# Antibody Fv variants against a DUF4440 domain protein

The target is a DUF4440 domain-containing protein from Cytophagales.

Target sequence: MRHLLCLIVLLALAQSSMAQTAADRQEVLGILKRQNNDWNAGRVEQFMVGYWPSDSLTFVGKAGITYGYAATLANYKKRYPDRASMGTLAFTILKVDFPGPNVAYVIGKWHLTRPQIGDVGGHFTLLWRKINGRWLIVSDHSS

Starting Fv: VH: QITLKESGPTLVKPTQTLTLTCTFSGFSLTTIVVGVSWIRQPPGKALEWLALIWWDGSTDNNPSLKSRLTVTKDTSKNQVVLTMTNMDPVDTATYYCARTYYGYYFDYWGQGTLVTVSS VL: DIQMTQSPSSLSTSVGDRVTITCRASQGVYPFVAWYQQKPGKAPKLLIYEASNLQSGVASRFSGSGSGTDFTFTISSLQPEDVATYFCQQEFDYPLTFGQGTKLEIK

This is the structural model for those sequences.
């Protein structure tokens, strides 16, 4: 009766939302994998392509907060000036949440294998926004 | 309105160095995450990506061409220059420059220039 | 290198028909595939990026779908001006690579 029709409509809406979330999850995971590949090819500039190209980007590290895409890229270049310091990156993704249709939250671990100068690693959290049809990292907290 | 145009010699001899210039308007190569790429198409064959130069001057070259490629930019002139050494008849192709913005796909292309490598 | 294999290599069909072209990547590329149209004697034109996003100014009869290794490009109702060669391109890893193309003709 009317309750069954309402239930059918709610199920159809839930299925459409689940399909959108699955596509969004694949895009976010794909960006992270592409960043991993770019790092391992020695291309820190391409690694940054997943980040919001804005002065409003925030990156929080051990030394504090950095504002803006350009400053964040400069800090990566300063911290990782050569192939030995960049090492080989591996991500372990621990959590991928979509609190809203245009918001994602990712928790993971990063590890750099560096045979000549010793391995380093830590955790990260990434806040993402979908801006003009694109998923962008708008805030990164890495320890 | 975004436009790109390739210029340079249309005939080169084997072993010579090819220099092509891409002149563009309607965007600046100083805009963060903007890039310009060189792509070629031998007659009747697939497109082949050659190189990419980004807003910050960093470059990526197709490893199949080894160190034959150099890409530079002059942002004040809105130009990107491809230099390709030791040309061979197999390098005969139409050469395109194309723009990317925040990605690895090319949203605007030049008309292309045919370069023939022949004695 | 990631190889992109298109099917079919050529296709002849009628105005108004639905056209489907597929592209298979040699490894997973997530949704990072672009589609281009190249008319005879002209430069490529971007139609679709990131598998399913229609480029600004491109007719709505063009669409794309797929993720992972298998990607589909569709023209919902073929028009005379759609005679061209169509290429896929993976946007995922260097070197960036293109499919060999699908030549589309009208009967």
């Amino acid at each position: 009766m009317r309750h069954l029709l309402c239930l059918i409509v709610l199920l159809a809406l839930a299925q459409s939302s689940m399909a959108q979330t699955a596509a969004d999850r694949q895009e976010v995971l794909g960006i992270l994998k592409r960043q991993n590949n770019d790092w391992n090819a020695g291309r820190v500039e391409q690694f940054m392509v997943g980040y919001w190209p804005s002065d409003s980007l925030t990156f929080v590290g051990k030394a504090g907060i950095t504002y803006g895409y350009a400053a964040t890229l400069a800090n990566y270049k300063k911290r990782y000036p050569d192939r030995a310091s960049m090492g080989t990156l591996a991500f372990t993704i621990l959590k991928v949440d979509f609190p809203g249709p245009n918001v994602a939250y990712v928790i993971g671990k990063w590890h750099l294998t560096r045979p000549q100068i010793g391995d380093v690693g830590g955790h990260f959290t990434l806040l993402w926004r979908k801006i003009n049809g694109r998923w962008l990292i708008v805030s990164d907290h890495s320890s | 309105q975004i436009t790109l145009k390739e210029s340079g010699p249309t005939l080169v001899k084997p072993t010579q160095t090819l220099t092509l210039t891409c002149t563009f308007s309607g965007f600046s190569l100083t805009t963060i995450v903007v890039g310009v790429s060189w792509i070629r198409q031998p007659p009747g064959k697939a497109l082949e990506w050659l190189a990419l130069i980004w807003w910050d001057g960093s470059t990526d070259n197709n490893p199949s061409l080894k160190s034959r490629l150099t890409v530079t930019k002059d942002t004040s002139k809105n130009q990107v220059v491809l230099t390709m050494t030791n040309m061979d008849p197999v390098d005969t192709a139409t050469y395109y420059c194309a723009r990317t913005y925040y990605g690895y796909y090319f949203d605007y292309w030049g008309q292309g220039t045919l370069v023939t490598v022949s004695s | 290198d990631i190889q992109m294999t298109q099917s079919p290599s050529s296709l002849s069909t009628s105005v108004g028909d639905r056209v489907t072209i597929t592209c298979r990547a040699s490894q997973g590329v997530y949704p990072f595939v672009a589609w281009y149209q190249q008319k005879p004697g002209k430069a490529p034109k971007l139609l679709i990026y990131e598998a399913s996003n229609l480029q600004s100014g491109v007719a709505s009869r063009f669409s794309g779908s797929g993720s992972g290794t298998d990607f589909t490009f569709t023209i919902s109702s073929l028009q005379p001006e759609d005679v061209a060669t169509y290429f896929c391109q993976q946007e995922f890893d260097y070197p960036l690579t293109f499919g060999q193309g699908t030549k589309l003709e009208i009967k």

Every structure and outcome here is a computed prediction, and none has been checked by experiment.

## L:P31V

Binder residues carry H: (heavy) or L: (light), target residues have no prefix, and numbering is sequential along each chain. L:P31 in CDR-L1 rests against the target's E27. What happens when it becomes valine?

Result: Predicted affinity rises sharply, and this design becomes the template, the running best on which further changes are made. Valine also rests on E27, while H:D60 loses its packing on R43 and H:Y102 its hydrogen bond to the V49 backbone. These contacts do not explain the gain, though removing proline's backbone constraint may let the loop settle better.

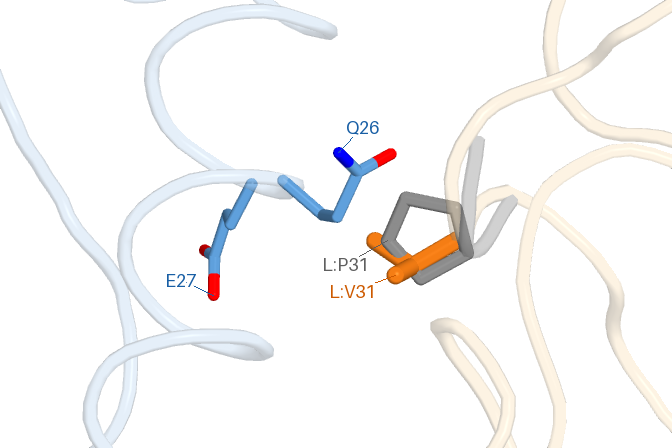
L:P31V beside Q26 and E27, with the old side chain gray, the new one orange and target residues blue. The close-ups each come from a single predicted structure, whose polar contacts are dashed; the text goes by what most predictions agree on, which may be fewer bonds.

## H:Y104F

H:Y104 in CDR-H3 lies against R34 and V49 and hydrogen-bonds to D38. How does phenylalanine, which lacks the hydroxyl, compare?

Result: Computed binding is about level, and the template stays. The ring still meets R34 and V49, but the bond to D38 goes, as does the salt bridge from H:D60 to R43. The ring probably contributes more than the hydroxyl.

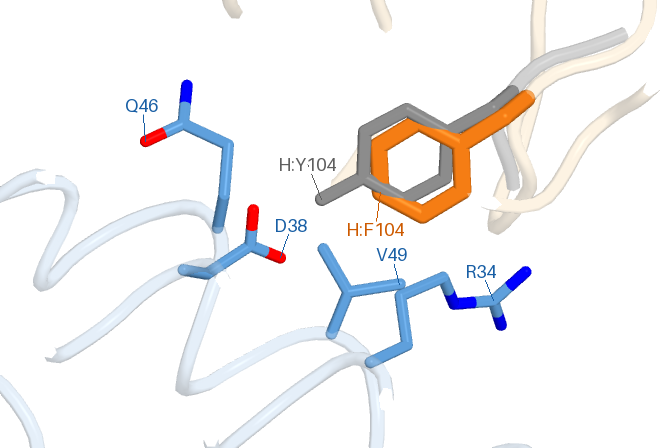
H:Y104F with target residues R34, D38, Q46 and V49.

## H:I32Y

In CDR-H1, H:I32 touches P53 and Y69. What does a larger, aromatic tyrosine do here?

Result: Predicted affinity holds steady, so isoleucine remains. Tyrosine reaches the same partners, while H:V33 loses Y69 and L:F32 picks up E27. The site seems to have room for a ring without rewarding it.

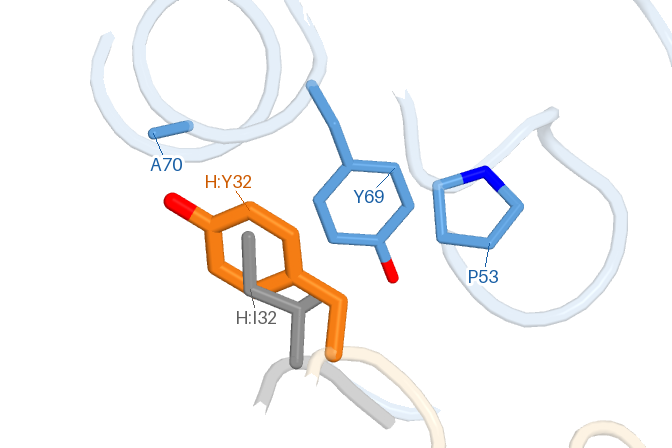
H:I32Y near target residues P53, Y69 and A70.

## H:G103I

H:G103 in CDR-H3 only grazes V49. What follows from giving it an isoleucine side chain?

Result: The modelled interface improves, and the change joins the template. Isoleucine presses against R34, although H:D60 loses its salt bridge to R43 and H:Y102 its packing on V49. A branched, nonpolar side chain plausibly fills space that glycine leaves empty, and it may also stiffen the loop.

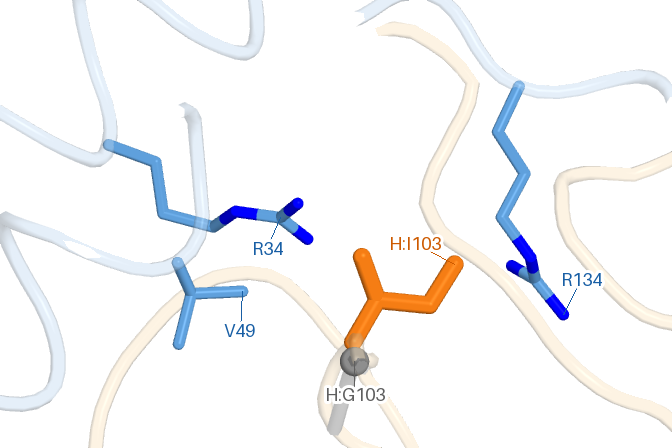
H:G103I among target residues R34, V49 and R134.

## L:E91D

L:E91 in CDR-L3 hydrogen-bonds to R34 through its backbone. How does aspartate, with the same charge and a shorter reach, fare?

Result: Computed binding goes down, and the template keeps glutamate. The backbone bond survives and H:I103 gains contact with R134, so the contacts offer no clear cause. Glutamate's extra length may help support the surrounding loops.

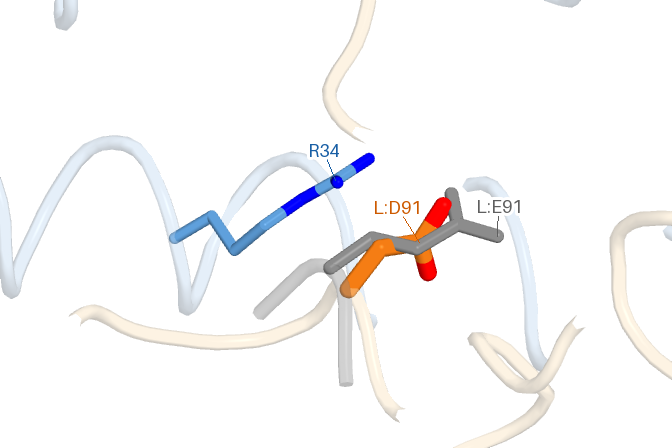
L:E91D next to the target's R34.

## H:D60H

H:D60 in CDR-H2 forms a hydrogen bond with Q46. What if histidine replaces this acid?

Result: The modelled interface is about as good as before, and the change is set aside. Histidine leans on R43, and H:W54 now hydrogen-bonds to Q46. H:V33 and H:W55 gain contact with V49, while H:Y102, H:Y104 and L:F32 each lose some packing. The gains and losses may simply cancel.

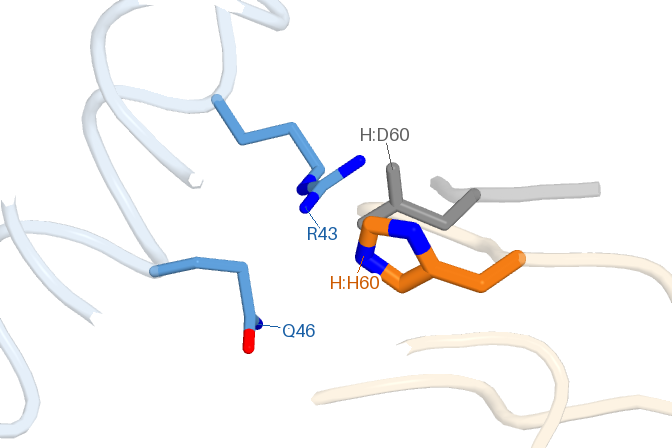
H:D60H with target residues R43 and Q46.

## L:F92W

L:F92 in CDR-L3 sits against K33 and R34 on a target helix. What is the effect of enlarging its ring system to tryptophan?

Result: Predicted affinity falls steeply, so phenylalanine stays. The prediction yields no reliable bound arrangement, which leaves tryptophan's contacts unknown. One possible reading is that the indole is too bulky for the space beside this helix.

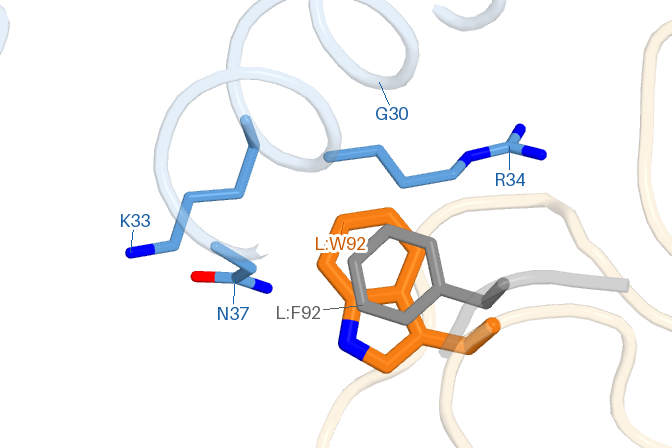
L:F92W with target residues G30, K33, R34 and N37.

## H:S58Y

The small H:S58 in CDR-H2 contacts E45. How does the design respond to tyrosine in its place?

Result: There is no appreciable shift in computed binding, and the template is unchanged. Tyrosine covers both E45 and Q46, while H:W55 gains L73 and H:I103 gains R134. However, H:W54 and H:D60 lose their hold on Q46, so the new ring appears mostly to take over from its neighbours.

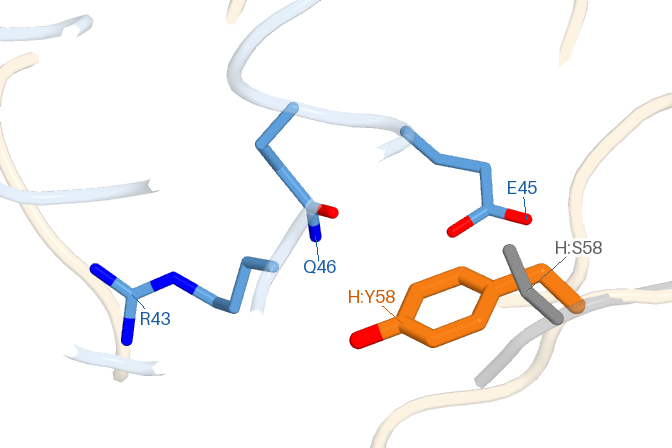
H:S58Y beside target residues R43, E45 and Q46.

## H:W55I + H:S58Y

H:W55 in CDR-H2 lies against Y69, and H:S58 touches E45. What happens when isoleucine at H:55 accompanies tyrosine at H:58?

Result: The modelled interface deteriorates, and neither change is kept. H:Y58 again meets E45 and Q46, but H:I55 finds no lasting partner on the target, and nearby contacts rearrange. Because H:S58Y alone is neutral on this template, losing the tryptophan is the likely cause. Its broad ring probably spans a gap to Y69 that isoleucine cannot.

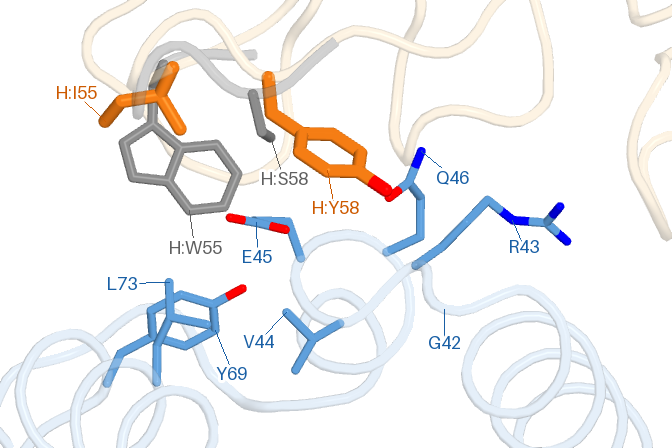
H:W55I + H:S58Y with target residues including E45, Q46, Y69 and L73.

## H:W54L

The adjacent tryptophan, H:W54, rests on Q46. What does the smaller, aliphatic leucine do there?

Result: Computed binding goes up by a wide margin, making this the new template. Leucine touches both E45 and Q46, and H:V33, H:W55 and H:Y102 all come into contact with V49. H:D60 loses its bond to Q46, H:Y104 its packing on Q46, and H:Y102 its contact with P53. Less bulk at H:54 may allow the heavy-chain loops to sit more snugly around V49.

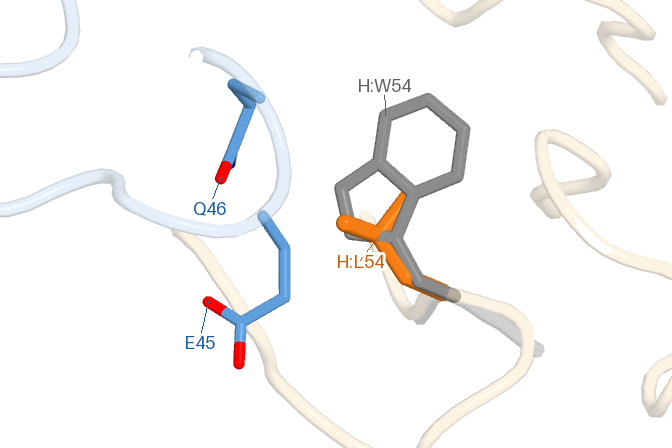
H:W54L against target residues E45 and Q46.

## H:D56T + L:N53K

H:D56 in CDR-H2 forms a salt bridge with K77 but also lies against the like-charged E45. L:N53 in CDR-L2 just brushes G133. How do threonine and lysine, respectively, perform together?

Result: Predicted affinity rises, and both changes enter the template. H:T56 gives up the K77 bridge but hydrogen-bonds to E45 while still resting on it. L:K53 forms a salt bridge with E27 and a hydrogen bond to the G133 backbone. Elsewhere, H:V33 loses P53 and H:S58 loses E45. Removing a repulsion and adding an attraction would both suit these target glutamates, but neither change is tested alone, so the credit cannot be divided.

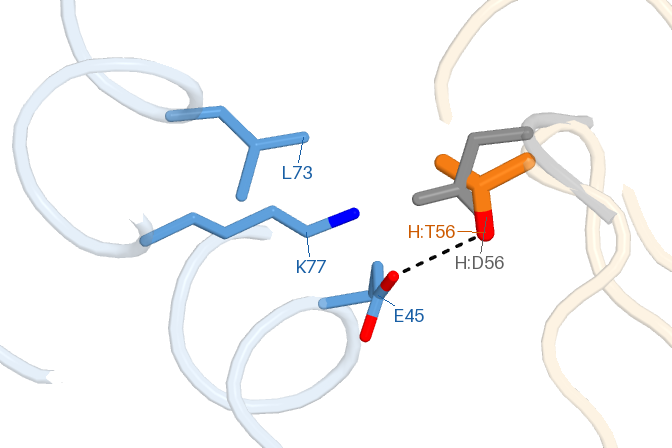
H:D56T with target residues E45, L73 and K77.

## H:Y102S + L:Y49W

H:Y102 in CDR-H3 contacts V49, R134 and L136, whereas the framework residue L:Y49 scarcely reaches R134. What comes of shrinking the first to serine and enlarging the second to tryptophan?

Result: Predicted affinity is essentially unchanged, and the template keeps both tyrosines. Serine trades the ring's packing for a hydrogen bond to R134, tryptophan lies against that same arginine, and L:E50 gains contact with E27. One change may offset the other, or each may be neutral.

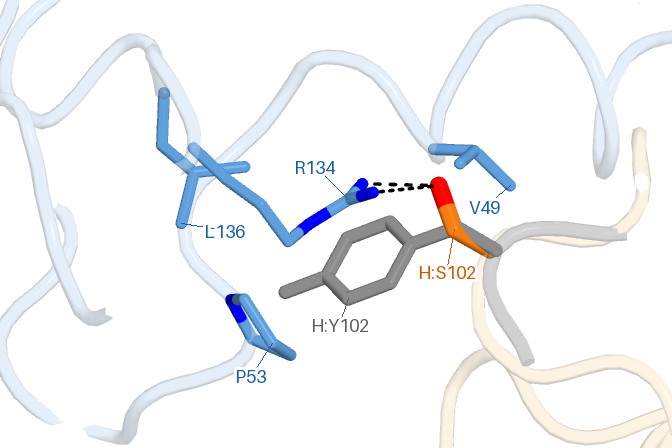
H:Y102S among target residues V49, P53, R134 and L136.

## H:I103E + L:Y30L

In the current template, H:I103 sits against Q46 and V49, and L:Y30 in CDR-L1 stretches along Q26, L29, G30 and K33. What if they become glutamate and leucine?

Result: The modelled interface deteriorates severely, and both changes are dropped. H:E103 forms salt bridges with R34 and R134 but leaves Q46 and V49, while L:L30 retains only G30 and K33. H:V33 and H:W55 also lose V49, and H:Y104 loses its bond to the Q46 backbone. The new charge pairs may not repay the lost packing and the cost of stripping water from a carboxylate, although either change could be chiefly responsible.

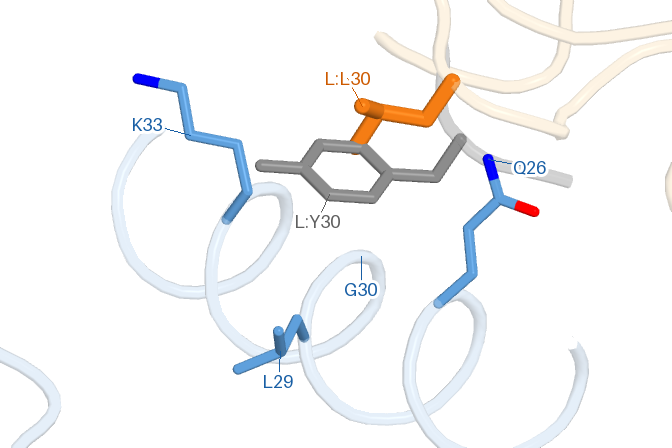
L:Y30L along target residues Q26, L29, G30 and K33.

## H:D60N

H:D60 now makes only glancing contact with R43 and Q46. What is the effect of asparagine, which is similar in shape but uncharged?

Result: Computed binding stays about where it is, and so does the template. Asparagine skims R43 and Q46 just as lightly. Together with the neutral histidine design, this suggests that a negative charge is not needed here.

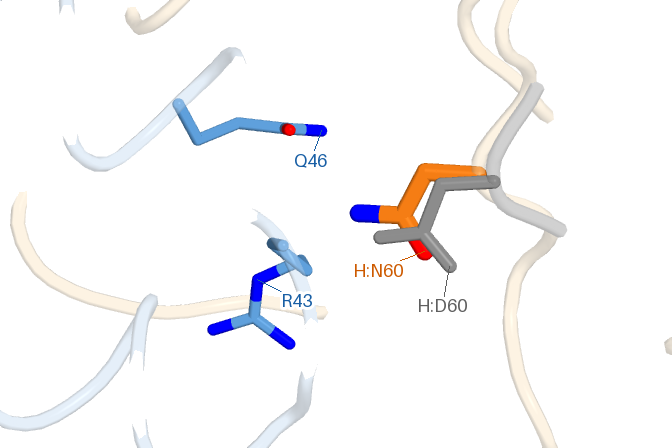
H:D60N near target residues R43 and Q46.

## The best design overall

The top-ranked design carries H:W54L + H:D56T + H:G103I + L:P31V + L:N53K. Its predicted affinity is far above that of the starting Fv, and its interface is modelled with confidence.

Final Fv: VH: QITLKESGPTLVKPTQTLTLTCTFSGFSLTTIVVGVSWIRQPPGKALEWLALILWTGSTDNNPSLKSRLTVTKDTSKNQVVLTMTNMDPVDTATYYCARTYYIYYFDYWGQGTLVTVSS VL: DIQMTQSPSSLSTSVGDRVTITCRASQGVYVFVAWYQQKPGKAPKLLIYEASKLQSGVASRFSGSGSGTDFTFTISSLQPEDVATYFCQQEFDYPLTFGQGTKLEIK

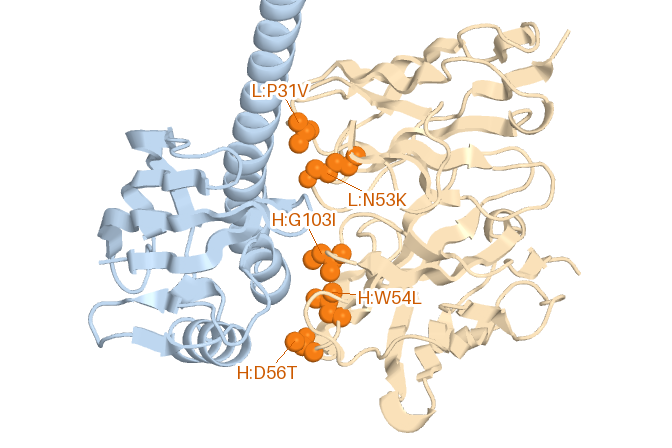
The whole final complex, with the target pale blue, the binder pale orange and side chains that differ from the start as orange spheres.

## What does this target want from a binder?

Along the target helix from Q26 to R34, the predictions favor a largely aromatic light-chain surface made of L:Y30, L:F32 and L:F92, with valine rather than proline at L:31. Around E45, Q46, V49 and Y69, they favor medium-sized aliphatic side chains at H:54 and H:103 and a broad ring at H:55. H:104 covers R34 and V49 about equally well as tyrosine or phenylalanine.

Near E45 and E27, the favored pairing is a neutral hydrogen-bonding residue at H:56 with a positive one at L:53. R134 is held by H:Y102, H:Y105 and L:E50, though the last two are never varied. The substitutions tried singly at H:32, H:58 and H:60 make little difference.

The predictions argue against tryptophan at L:92 or H:54, shortening L:E91, and swapping the H:55 ring for isoleucine. They also disfavor H:I103E + L:Y30L, which adds salt bridges but gives up packing on V49 and the Q26 to R34 helix.